Editing a minibinder against a Bradyrhizobium multiubiquitin domain-containing protein

An isoleucine on a beta strand, ringed by four aromatic side chains from the binder, marked this site on a multiubiquitin domain-containing protein from an unclassified Bradyrhizobium. All structures and changes in binding described here came from computation, not experiment.

Target, possibly one domain of the protein: MTNNDSRGSDHGDHGQQGPGGNEGSGGQGHDDQFTIVVNGRSKKWTKDKISYDELVALSGLPLPEGPNPGFTITYHNGPDHTDGTVVPGQSVKVRNGMIFNVTPTNQS

Starting 64-residue helical binder: SRMLELFARYYGEAQSYGPGMEPAFYRFLLRRSGLSFDDFLERASERELRNIFEAFKEAVRRAQ

Predicted structure:
Amino acid sequence: MTNNDSRGSDHGDHGQQGPGGNEGSGGQGHDDQFTIVVNGRSKKWTKDKISYDELVALSGLPLPEGPNPGFTITYHNGPDHTDGTVVPGQSVKVRNGMIFNVTPTNQS
Amino acid sequence: SRMLELFARYYGEAQSYGPGMEPAFYRFLLRRSGLSFDDFLERASERELRNIFEAFKEAVRRAQ
């Protein structure tokens, strides 16, 4: 799969580079497909962003018991090589190789 | 990539050593290799990755 990581020229393919107006896709994914890691499992992701709810779904974790069930979501290797969090209702921009941890937050 | 897939498996396996061990392995890898994560995936070998995970497991075992 060496072609994938060296495709800095990207997007010779017709017909999908964003217009130059708002946001060019500067990513290195081909076919707008990313490989991300969620709780130690590689996942393919095709959208530019990923939401809290989508990450919870990818994790496969059940809603925790207790009065305020929820999840803490953190990430490494995000945009500009940053670490961060994803809170309920938030989406974050995806980049290839981004690493997410989804952890229950309402523990007995 | 094959390196990211292999990393993901070790990252997930780190969970078995206790809470917080996945991010701990990630930080350990960065510190041990002296590389950014992107550079590590691009330049390091699978053997180096395995060796780093073995060292991480030993460090965790000694801390317990």

That isoleucine was target Ile99, and the ring comprised binder Phe7, Tyr11, Tyr26 and Phe37. Every edit was in the binder, and each mutant was compared with the parent sequence, meaning the best design up to that point.

Mutant 1 combined F7Y and Y26F. Phe7, on helix 1, lay against target Ile99, and Tyr26, on helix 2, against His76 and Ile99. The pair was predicted to be strongly deleterious. No reliable bound structure emerged. Burying a new hydroxyl or losing the old one could have been responsible.

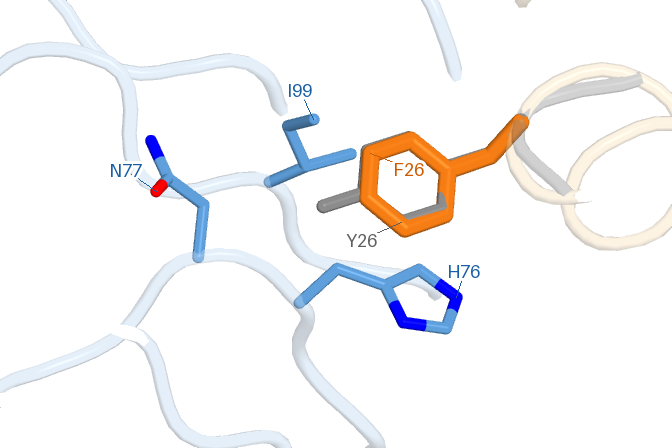
Y26F overlaid on the earlier pose near target His76, Asn77 and Ile99, with the old side chain gray, the new orange and target residues blue. Only one of the repeated predictions is pictured each time, with dashes for its possible hydrogen bonds; some don't hold up in repeat predictions, and the text doesn't count them.

Mutant 2 carried L4F and D38K. Leu4 touched target Thr35, Val37 and Gly97, while Asp38, on helix 3, hydrogen-bonded to His81 and formed a salt bridge with Arg95. The prediction was strongly deleterious, with the binder's placement uncertain. Lysine may have repelled Arg95, or phenylalanine may have been too bulky.

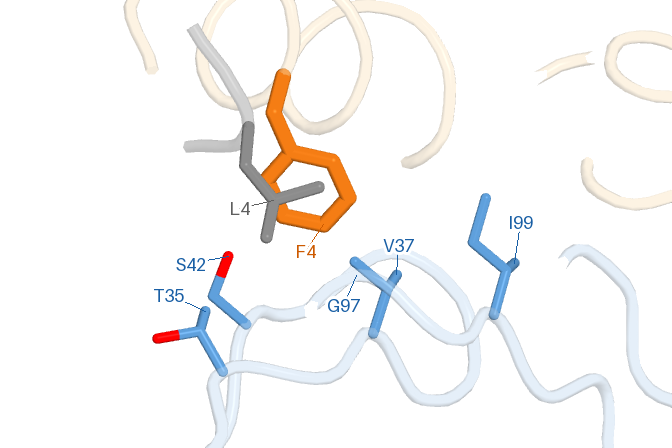
L4F with target Thr35, Val37 and Gly97.

Mutant 3 paired P23V with Y26Q. Pro23 only grazed target His76 and Asn101, whereas Tyr26 rested on His76 and Ile99. These edits were predicted to be highly deleterious and gave no dependable complex. Losing the aromatic cover over Ile99 was a plausible cause, though valine could have contributed.

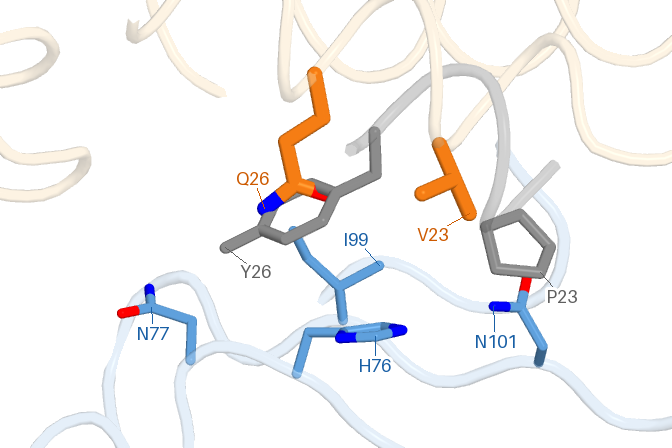
Y26Q and P23V with target His76, Ile99 and Asn101.

Mutant 4 introduced E5D and E22Y. Glu5 brushed target Ser42, and Glu22 brushed Asn101. Together the edits were predicted to be beneficial, and both were kept. The shorter Asp5 hydrogen-bonded to Ser42, and the Tyr22 ring settled against Asn101. Either firmer contact could have supplied the gain.

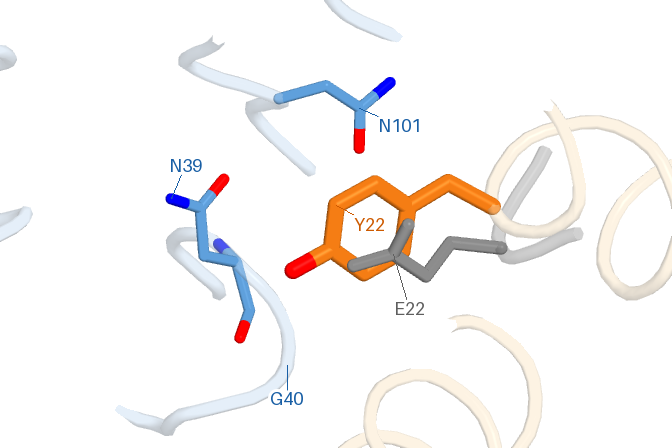
E22Y with target Asn39, Gly40 and Asn101.

Mutant 5 had A8V and Y26H. Ala8 sat against target Val37, and Tyr26 against His76 and Ile99. A strongly deleterious effect was predicted, and the binder could not be placed with confidence. Valine may have crowded a close contact, or the smaller, more polar histidine may have covered Ile99 poorly.

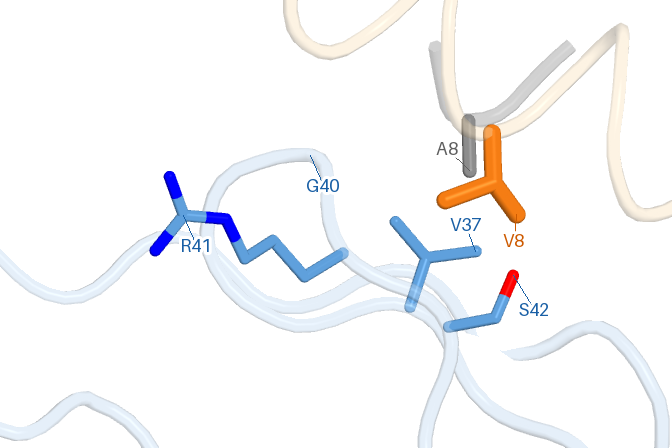
A8V overlaid on the earlier pose near target Val37, Arg41 and Ser42.

Mutant 6 made the single edit Y22M, replacing the ring that lay on target Asn101. It was predicted to be strongly beneficial and became the parent sequence. Met22 leaned on target Asn39 instead, and binder Asp38 gained a hydrogen bond to Asn77. The long, flexible side chain perhaps let the whole binder seat better.

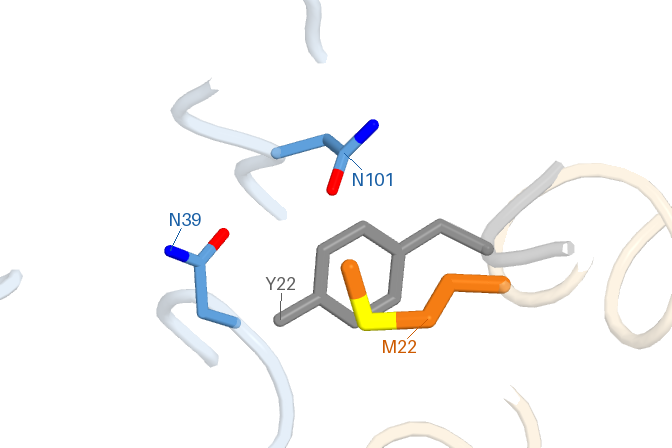
Y22M with target Asn39 and Asn101, the old binder overlaid on the new pose.

Mutant 7 joined Y11H to Y26F. Both tyrosines touched target Ile99, and Tyr26 also met His76. The combination was predicted to be markedly deleterious. Phe26 kept both contacts, but His11 only skimmed Ile99 and Asn101, and binder Asp38 lost its bond to Asn77. Thinner packing at position 11 was a likely cause, although Y26F was not tested alone.

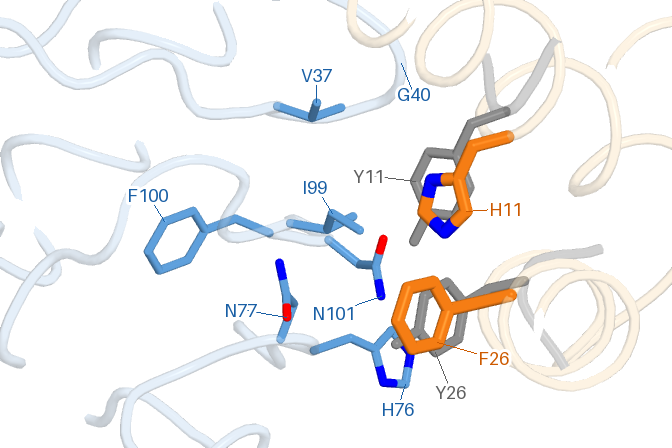
Y11H and Y26F with target His76, Ile99 and Asn101.

Mutant 8 contained only M22T, at the residue resting on target Asn39. This edit was predicted to be strongly deleterious. Thr22 no longer reached Asn39 and scarcely met Asn101. Threonine is short and beta-branched, so it probably offered less reach and suited the helix less well.

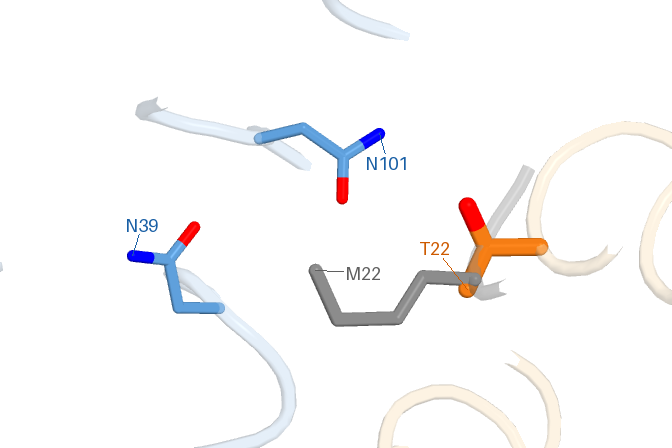
M22T with target Asn39 and Asn101.

Mutant 9 brought together F7G and F37Y. Both phenylalanines contacted target Ile99, and Phe37 also touched Asn77. The predicted effect was severely deleterious, and no trustworthy pose was found. Glycine removed an entire ring and may have loosened helix 1, obscuring any effect of the new hydroxyl at position 37.

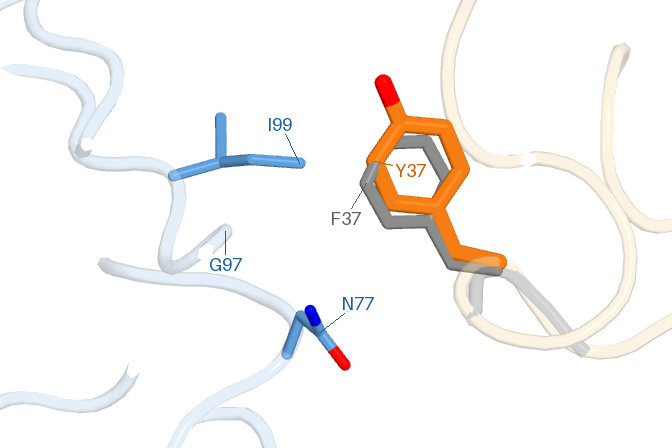
F37Y overlaid on the earlier pose near target Asn77, Gly97 and Ile99.

Mutant 10 combined M22S and D38H. Met22 touched target Asn39, and Asp38 bonded with Asn77, His81 and Arg95. The pair was predicted to be deleterious. Ser22 made no lasting contact and His38 just grazed His81, while binder Tyr11 picked up His76. Lost reach and lost charge probably both mattered, but the contacts did not explain why this cost less than M22T alone.

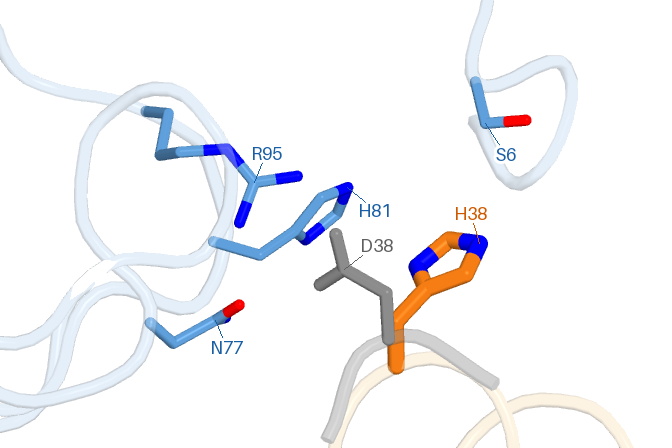
D38H with target Asn77, His81 and Arg95.

Mutant 11 carried R2M and A8V. Arg2 had no persistent target contact, and Ala8 abutted target Val37. The edits were predicted to be strongly deleterious. Met2 stayed clear of the target, and Val8 touched Val37 and Arg41. However, three binder-to-target contacts vanished: Leu4 to Val37, Asp5 to Ser42 and Asp38 to Asn77. The larger valine may have wedged helix 1 away from the surface.

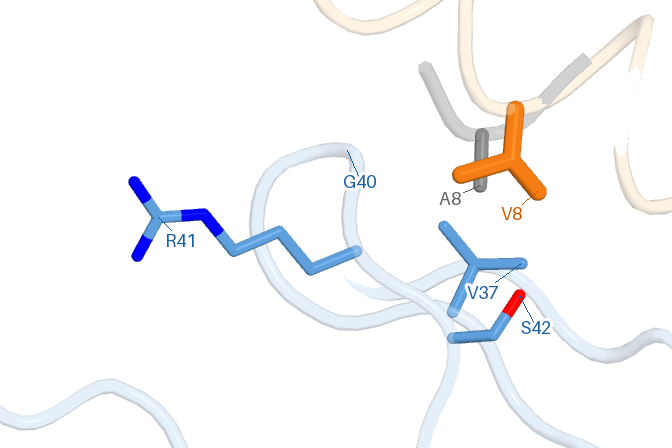
A8V with target Val37, Arg41 and Ser42.

Mutant 12 introduced P23N and E48D. Pro23 lightly touched target His76 and Asn101, and Glu48, on helix 4, had no steady target partner. A strongly beneficial effect was predicted, and both edits entered the parent sequence. Asn23 hydrogen-bonded to His76 and Asn101, which proline's side chain cannot do, while Asp48 stayed off the interface. The new bonds were the likelier explanation, though neither edit was isolated.

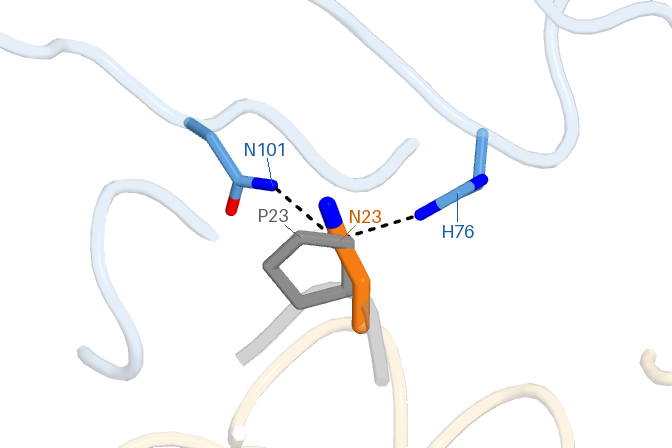
P23N with target His76 and Asn101.

Mutant 13 paired D5N with D38L. Asp5 hydrogen-bonded to target Ser42, and Asp38 engaged Asn77, His81 and Arg95. This mutant was predicted to be highly deleterious. Asn5 preserved the Ser42 bond, but Leu38 merely rested against His81. Giving up a salt bridge and hydrogen bonds for nonpolar contact seemed the main cost.

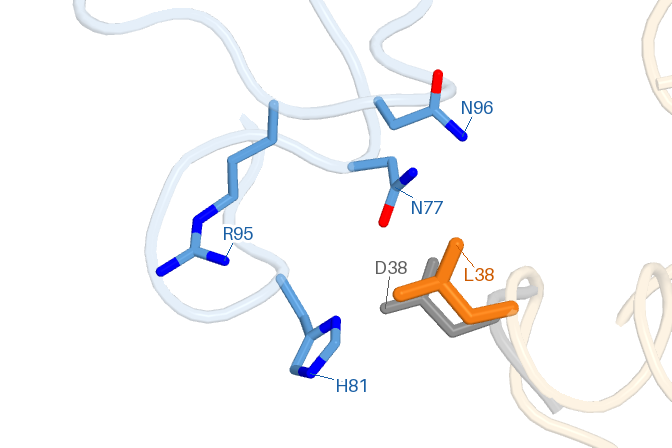
D38L with target Asn77, His81 and Arg95.

Mutant 14 had L4F and F37H. Leu4 fitted against target Thr35, Val37 and Gly97, and Phe37 against Asn77 and Ile99. The prediction was strongly deleterious, with no convincing bound arrangement. Extra bulk at position 4, or a polar ring beside Ile99, might have disrupted the packing.

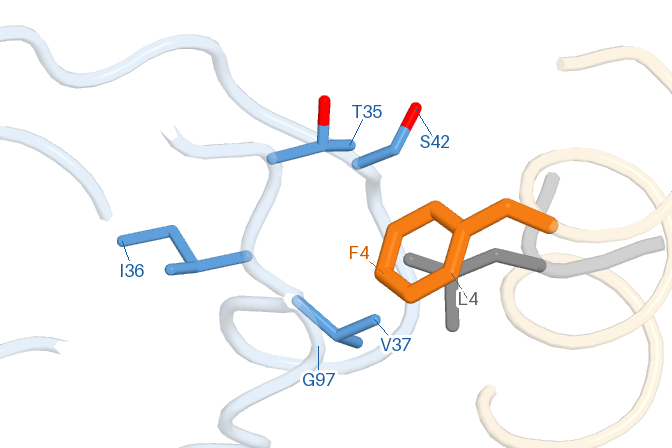
L4F with target Thr35, Val37 and Gly97.

Mutant 15 made R9E and N23D. Arg9 grazed target Gly40, and Asn23 hydrogen-bonded to His76 and Asn101. The two were predicted to be deleterious. Glu9 and Asp23 retained those same contacts, leaving the loss unexplained. Added negative charge was one possibility, since a carboxylate is costlier to bury than an amide.

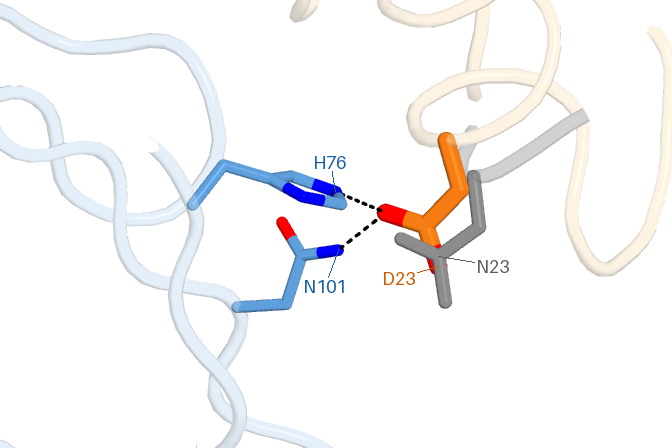
N23D with target His76 and Asn101.

Mutant 16 combined F7V and D38L. Phe7 covered target Ile99, and Asp38 bonded with Asn77, His81 and Arg95. The result was predicted to be strongly deleterious, and the complex could not be modelled reliably. Shrinking the ring and removing the carboxylate probably weakened two anchors at once.

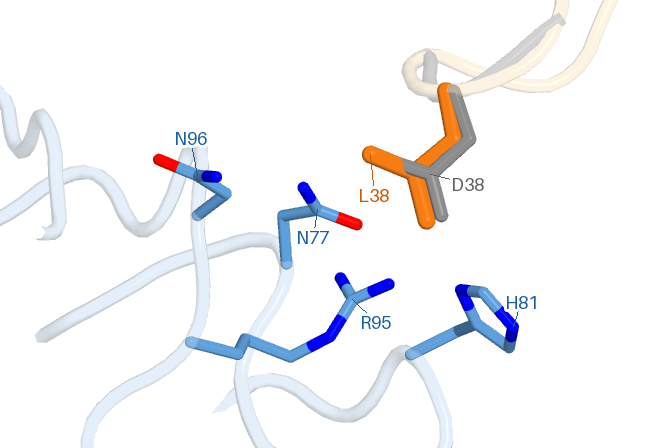
D38L overlaid on the earlier pose near target Asn77, His81 and Arg95.

The best design was mutant 12, which differed from the start by E5D, E22M, P23N and E48D. It was predicted to be a large improvement, with a confidently modelled interface.

Final sequence: SRMLDLFARYYGEAQSYGPGMMNAFYRFLLRRSGLSFDDFLERASERDLRNIFEAFKEAVRRAQ

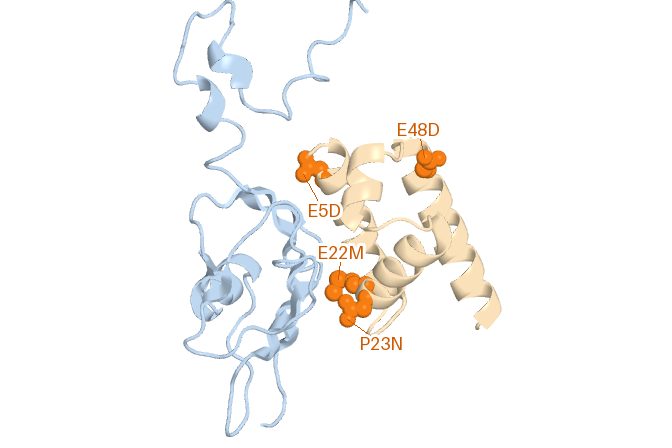
The final complex, with the target pale blue, the binder pale orange and side chains that differ from the start as orange spheres.

The predictions favored keeping binder Phe7, Tyr11, Tyr26 and Phe37 around target Ile99, with Tyr11 also hydrogen-bonding to Asn101. Beside them, target Val37 suited a medium aliphatic side chain at binder position 4 and a small one at position 8.

Around that core, the predictions favored short polar groups on the binder: Asp5 for target Ser42, the neutral Asn23 for His76 and Asn101, and Asp38 for Asn77, His81 and Arg95. Methionine was the preferred residue at position 22, although its Asn39 contact was not among those seen in the final model.

The changes to avoid were smaller or more polar replacements for the aromatics, extra bulk at 4 or 8, short side chains at 22 and loss of the acid at 38. Only position 22 was edited alone, so the other preferences were inferred from paired edits.